Antibody edits against a LysR-family transcriptional regulator

The target, a LysR-family transcriptional regulator from Enterobacterales (possibly one domain of it): MSKDKAITLESLRVMDAIDRRGSFAAAADELNRVPSALSYTMQKLEEDLDVVLFDRSGHRTKFTNVGRMLLERGRILLEAADKLTSDAEALARGLGATYYDCV

The starting antibody Fv, with heavy (HC) and light (LC) chains each numbered sequentially: VH: QVQLQQSGPRLVRPSQTLSLTCAISGDSISSSSLRWSWIRQSPSRGLEWLGRTSYYSRFLNDYAVSVKSRITVNPDTSRNQFTLQLNSVTPEDTALYYCARMRIGLLEPMYAFDYWGQGTLVTVSS VL: QSALTQPASVSGSPGQSITISCTGTSSDVEDLYYLSWYQQHPDKAPKVLLYEATKRASGVSSRFSGSKSGNTASLTISGLQAEDQADYHCSSYARSPRWVFGGGTKLTVL

The two are predicted to dock like this:
Amino acid sequence: MSKDKAITLESLRVMDAIDRRGSFAAAADELNRVPSALSYTMQKLEEDLDVVLFDRSGHRTKFTNVGRMLLERGRILLEAADKLTSDAEALARGLGATYYDCV
Amino acid sequence: QVQLQQSGPRLVRPSQTLSLTCAISGDSISSSSLRWSWIRQSPSRGLEWLGRTSYYSRFLNDYAVSVKSRITVNPDTSRNQFTLQLNSVTPEDTALYYCARMRIGLLEPMYAFDYWGQGTLVTVSS
Amino acid sequence: QSALTQPASVSGSPGQSITISCTGTSSDVEDLYYLSWYQQHPDKAPKVLLYEATKRASGVSSRFSGSKSGNTASLTISGLQAEDQADYHCSSYARSPRWVFGGGTKLTVL
């Protein structure tokens, strides 16, 4: 696999939903997807990075150390992406937008 | 300059609730790159991480298993502070309590407790 | 019982080098993920010295260095000085999103 195939925003949003909802099934419900689609996304991410992100030795889904790191720093990246999206939308509306966003 | 200022009572009776406050200056409690923890220290157990609050679109809390049934960490954005509540205390909860900051940067993470409050010795006795 | 084991005490003479170990004793911490070191003088809060096992925090003397091999991390203090007399703690991330500390090491400078 090429090293250029990196983490996707989708994969990070799936990790975030799994952490917040506590299971793949509950995360899938929140994201309007089937649980197998989330499992595939996570398995592909694990394969692409050659890491293990989940520890399934107990009743609850748990992140490994690498998984927890990726989730926590990934959330900062998701926040930046959301900011970028909202800024792009504001610029696109610039013909009718107000300058109150600056305050 | 980042400073963490602690306050709260130093004597608590068994079975009551221990409540401490950590006021933050120089940072925002709602910064997504920071984590806000409570850590305690006793001669018998040394330093012990109790739990944290962190912000990502809303506050998310993580607690140590040993206290999970009794602990609450409450962020307060309007006062830029966070509190520790520990219910049903016993003499074994007597300790020096600290609040502490951890920095999680996207590009330059630290993952260490780089700022600490001054400490509050809480005694649990009748 | 702490999942990170440190010697209870170490000692050295001024000018010498000493090493303090921190060993992960369970699968939750044996990789010593995000290992950090703290110095604590009497009646003061801990102060971070090193993070990620080997990186010095801002303002920390180059006399403090760290290493990690297997399930053991080491803090080395070269050129011991009287003010190095303190307690030293290691800390590591543990699975089930928690942080753990070692039992602490009292350094005496003779």

All structures and outcomes here were computed by a predictive model, and none was confirmed by experiment.

1. HC Y56L/R103P/L106Y on the binder: predicted binding was far below the start, which remained the running best. HC Tyr56 had rested against target Asp16, Arg75 and Leu78, and HC Leu106 against target Arg73 and Leu77, while HC Arg103 had no stable partner. The variant could not be placed reliably, and no single edit could be blamed.

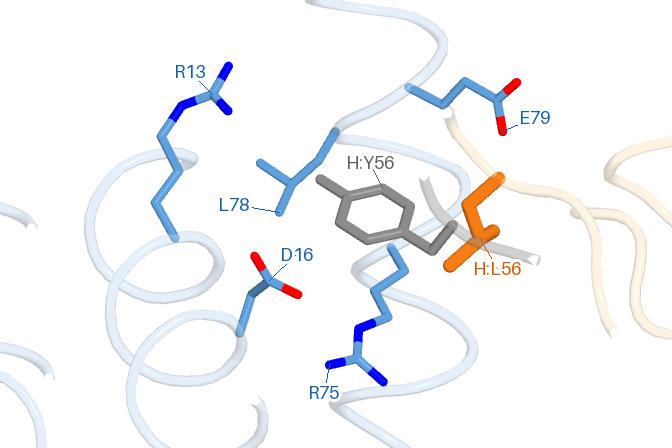
HC Y56L near target Asp16, Arg75 and Leu78, with the old side chain gray, the new one orange and target residues blue. Dashes in these pictures mark polar contacts in a single prediction; some don't hold up in repeat predictions, and the text doesn't count them.

2. The binder was modified through HC G105Y, and its predicted affinity held steady. Like the glycine, the tyrosine only grazed target Arg73 and Ile76, suggesting room for a ring but little for it to grip. The edit was not kept.

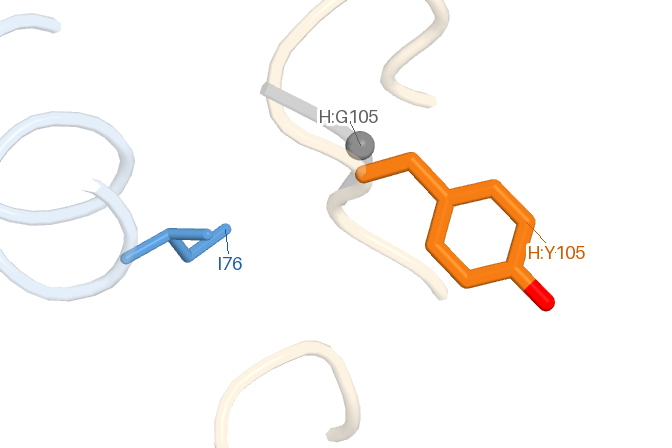
HC G105Y beside target Ile76.

3. With HC Y56Q/Y111L, we saw much looser predicted binding. Two aromatic rings went at once, one from the target's Arg75 patch and one from target Arg73. No dependable bound arrangement emerged to show which loss mattered.

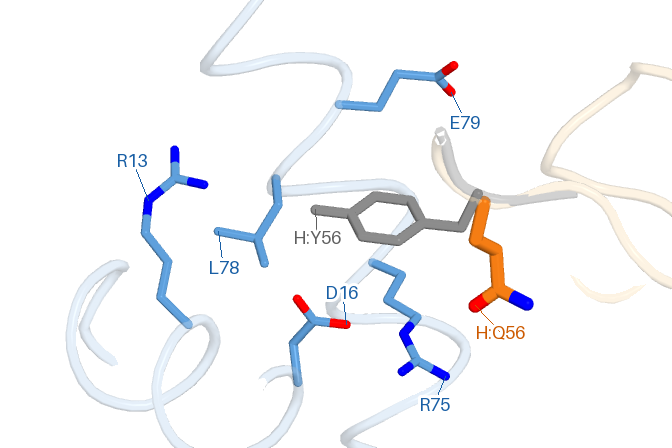
HC Y56Q, laid onto the earlier design's pose, near target Asp16, Arg75 and Leu78.

4. HC P109E on the binder: predicted binding was sharply down against the running best. HC Pro109 had lain against target Arg73. Glutamate might seem a natural partner for arginine, but the complex became uncertain, perhaps because the loop missed proline's rigidity or tolerated the charge poorly.

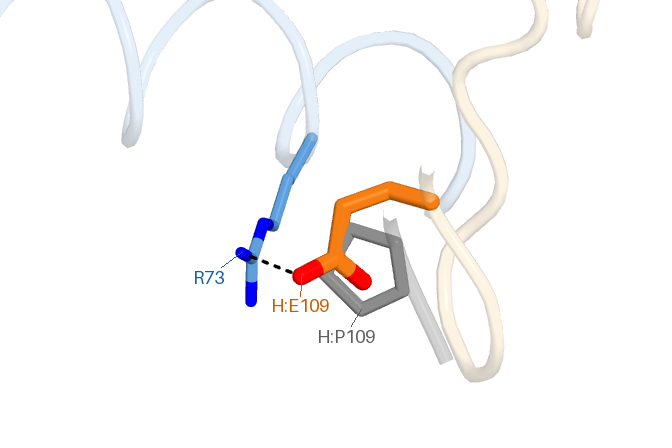
HC P109E beside target Arg73.

5. The edit was HC I104L, and modelled affinity fell. The isoleucine had only brushed target Glu72, Arg73 and Ile76, and the leucine variant had no reliable placement. Such light contacts did not explain the loss.

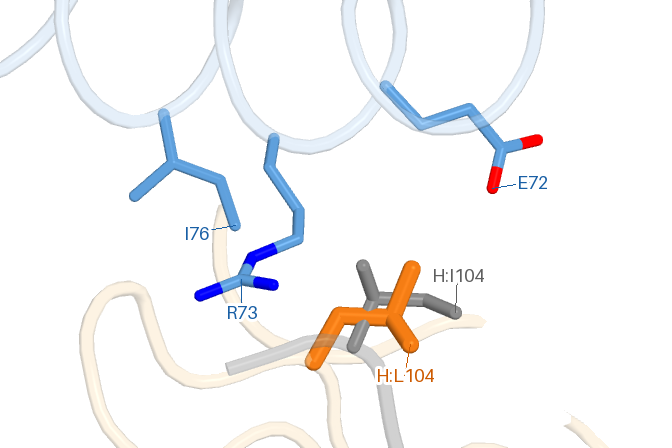
HC I104L near target Glu72, Arg73 and Ile76.

6. Introducing HC P109N/Y111W and LC Y93H gave steady predicted binding. HC Asn109 hydrogen-bonded to target Arg73, and LC His93 to target Asn65. HC Trp111 lay against target Arg68, Met69 and Glu72 instead of Arg73, which also lost its packing with HC Leu106. Gains and losses may have cancelled, and the start remained the running best.

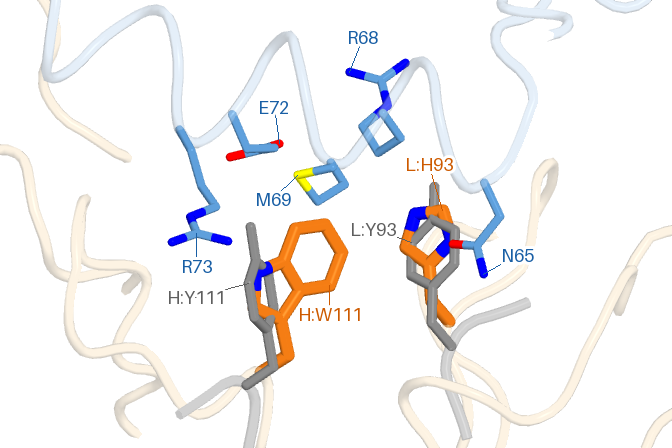
HC Y111W and LC Y93H among target Asn65, Arg68, Met69, Glu72 and Arg73.

7. LC Y34F on the binder: predicted binding was up on the running best. Without its hydroxyl, the ring kept its contact with target Met69 and also met Asn65, so a less polar ring probably fitted better beside the methionine. Elsewhere, HC Arg35 gained a salt bridge to target Glu72. The edit was carried forward.

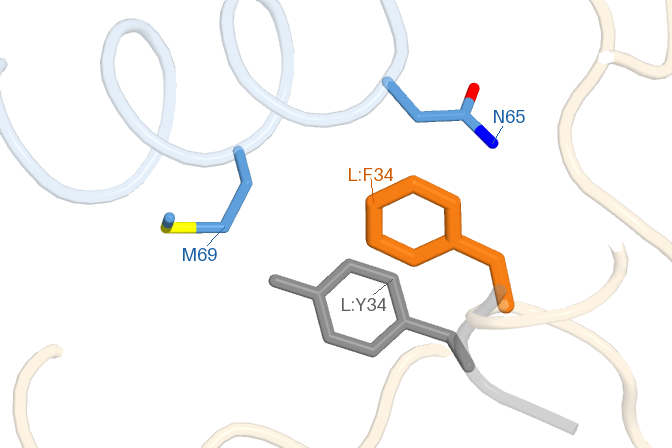
LC Y34F beside target Asn65 and Met69.

8. Through LC F34V/R95Y, the binder's computed affinity dropped. LC Val34, apparently too short, lost the ring's contacts with target Asn65 and Met69. LC Tyr95 gave up the arginine's salt bridge to target Asp55, although it hydrogen-bonded to target Arg60. Either edit could have been responsible.

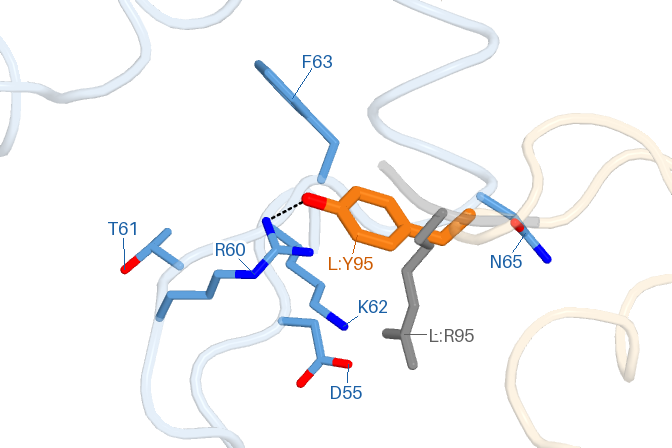
LC R95Y near target Asp55, Arg60, Lys62 and Phe63.

9. With HC Y56K/L106V, we saw far looser predicted binding and no trustworthy placement. The lysine may have been repelled by target Arg75, and the shorter valine may have missed the leucine's contacts with target Arg73 and Ile76.

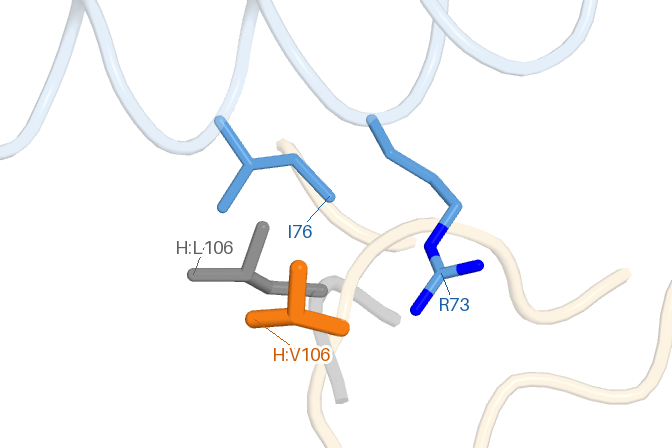
HC L106V, laid onto the earlier design's pose, near target Arg73 and Ile76.

10. HC P109E, now on the binder carrying LC Phe34: predicted binding was again far down. This time the glutamate formed a salt bridge with target Arg73, while LC Glu30 lost contact with target Thr64. A plausible charge pair was evidently not enough to make the replacement worthwhile.

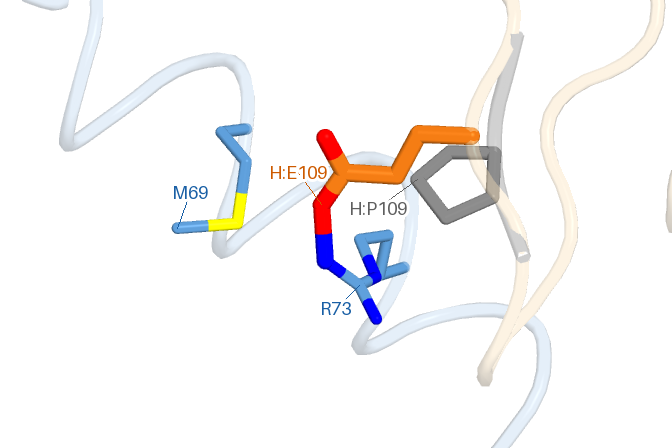
HC P109E near target Met69 and Arg73.

11. The binder was modified through HC M102V and LC A94T/R95S, and its predicted affinity rose. LC Ser95 traded the salt bridge to target Asp55 for a hydrogen bond to the backbone of target Phe63 and packing against Thr64, while its own backbone bonded to target Asn65 and Arg68. LC Tyr93 also gained a hydrogen bond to target Glu72. The smaller serine may have let the loop settle closer. LC Thr94 only skimmed target Asn65 and HC Val102 had no lasting contact, but either could have helped indirectly. All three edits were carried forward.

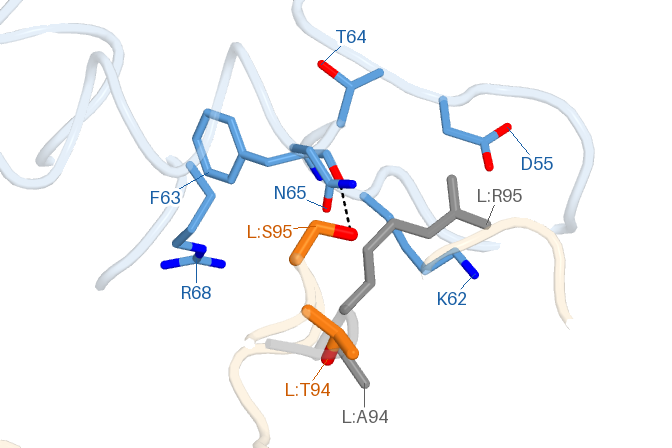
LC A94T/R95S near target Asp55, Phe63, Thr64, Asn65 and Arg68.

12. Introducing LC D31Q/S95W/P97E gave much looser modelled binding. LC Gln31 lost the aspartate's hydrogen bond to target Asn65, and LC Glu97 lost the proline's contact with target Arg68. LC Trp95 leaned on target Asn65, Arg68 and Met69 but made none of the serine's hydrogen bonds. Added bulk seemed a poor substitute for the lost interactions.

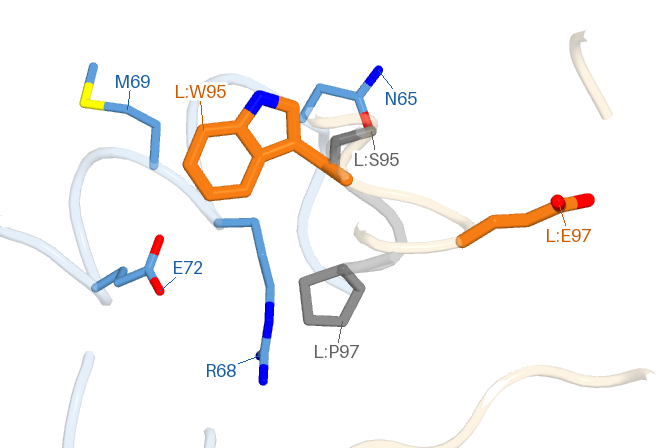
LC S95W/P97E near target Asn65, Arg68 and Met69, with the old binder laid onto the new pose.

13. HC S32Y/L106F and LC D28Y on the binder: predicted binding was steeply down. HC Ser32 had hydrogen-bonded to target Glu79, HC Leu106 had nestled against target Arg73, Ile76 and Leu77, and the LC Asp28 backbone had bonded to target Asn65. The larger rings may have crowded these sites, but the complex was too uncertain to tell.

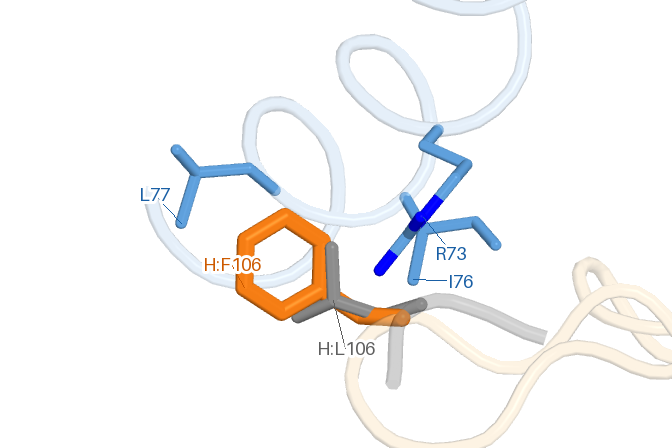
HC L106F near target Arg73, Ile76 and Leu77.

14. The edits were HC Y56Q and LC R98T, and expected affinity rose. HC Gln56 exchanged the tyrosine's broad packing for a hydrogen bond and contact with target Arg75, while LC position 98 had no stable target contact before or after. The same glutamine had fared badly in trial 3, suggesting that its companion edits or the surrounding design mattered. Both edits joined the running best, their separate contributions unknown.

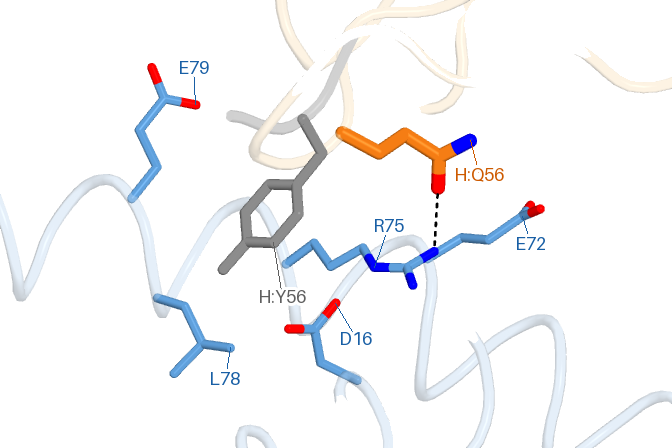
HC Y56Q near target Asp16, Arg75, Leu78 and Glu79.

15. With HC G105M and LC S95R, we saw far looser predicted binding. LC Arg95 regained the salt bridge to target Asp55 but lost the bond to the target's Phe63 backbone. HC Met105 hardly reached target Arg73, and HC Leu106 slipped off target Ile76. Since HC position 105 had tolerated tyrosine, the arginine was the likelier cause, though it was not tested alone.

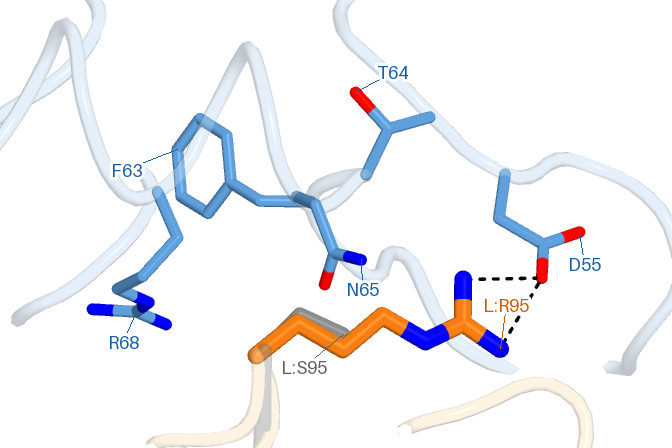
LC S95R near target Asp55, Phe63, Thr64 and Arg68.

16. HC Q56D/L107D/P109W on the binder: predicted binding was far below the running best. HC Asp56 made a salt bridge with target Arg75 but also sat near target Asp16, where repulsion may have offset it. HC Asp107 and HC Trp109 met target Arg73 much as their predecessors had, so the contacts explained little of the drop's size.

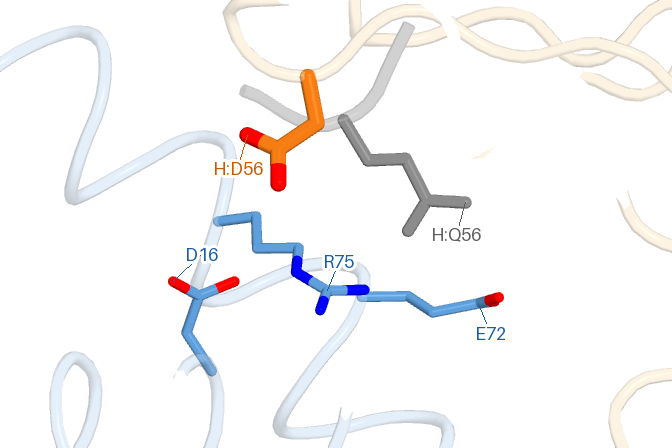
HC Q56D near target Asp16, Glu72 and Arg75.

17. Through HC S33T/R35N/G105A, the binder's modelled affinity fell. HC Thr33 and HC Ala105 still only grazed target Ile76, and HC Asn35 lost the arginine's faint contact with target Glu72. HC Gln56 also lost its hydrogen bond to target Arg75, hinting that these peripheral edits disturbed a neighboring loop.

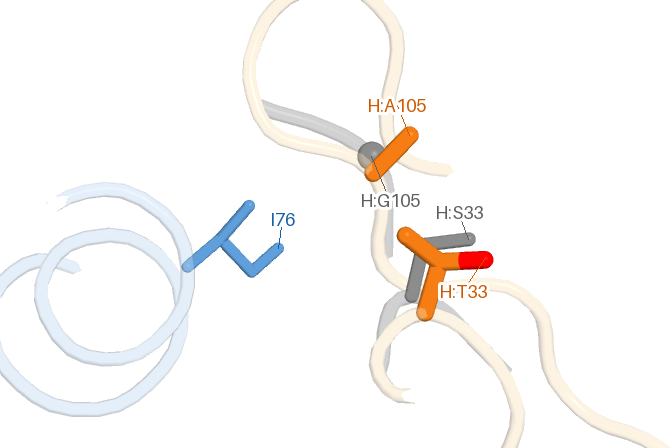
HC S33T/G105A beside target Ile76.

The overall best came from trial 14 and carried HC Y56Q/M102V and LC Y34F/A94T/R95S/R98T. It was predicted to bind far better than the start, with moderate confidence in the modelled interface.

Its sequence: VH: QVQLQQSGPRLVRPSQTLSLTCAISGDSISSSSLRWSWIRQSPSRGLEWLGRTSYQSRFLNDYAVSVKSRITVNPDTSRNQFTLQLNSVTPEDTALYYCARVRIGLLEPMYAFDYWGQGTLVTVSS VL: QSALTQPASVSGSPGQSITISCTGTSSDVEDLYFLSWYQQHPDKAPKVLLYEATKRASGVSSRFSGSKSGNTASLTISGLQAEDQADYHCSSYTSSPTWVFGGGTKLTVL

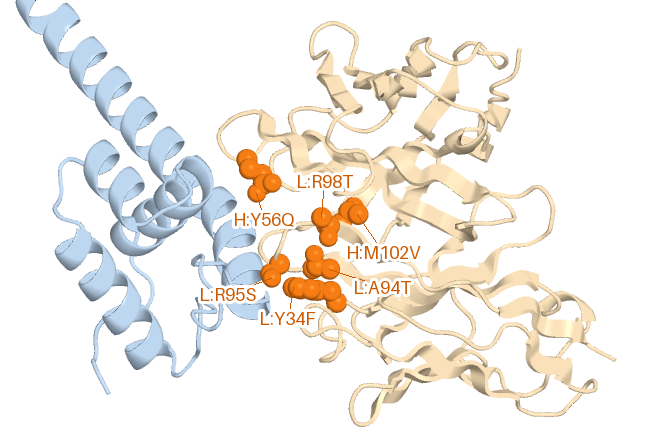
The whole final complex, with the target pale blue, the binder pale orange and side chains that differ from the start as orange spheres.

On the light chain, the predictions favored a nonpolar ring at LC 34 against target Asn65 and Met69, the only gain traced to a single edit. They also favored designs with a small hydrogen-bonding serine at LC 95, beside the target's Phe63 backbone. Around these, LC Asp28 paired with target Lys62, LC Asp31 bonded to target Asn65, and LC Tyr93 and LC Pro97 rested against target Arg68.

On the heavy chain, the favored design placed HC Leu106 against target Arg73, Ile76 and Leu77, HC Pro109 against target Arg73 and HC Tyr111 against target Met69, with isoleucine kept at HC 104. Polar partners completed the interface: HC Arg52 for target Glu72, a neutral HC Gln56 for target Arg75, and HC Ser32 for target Glu79.

The predictions disfavored glutamate at HC 109 and, though only in combined edits, a charge at HC 56, replacements for HC Leu106 and large residues at LC 95. Despite the target's many arginines, adding a salt bridge did not ensure better predicted binding, and close fit with well-placed hydrogen bonds appeared to count for more.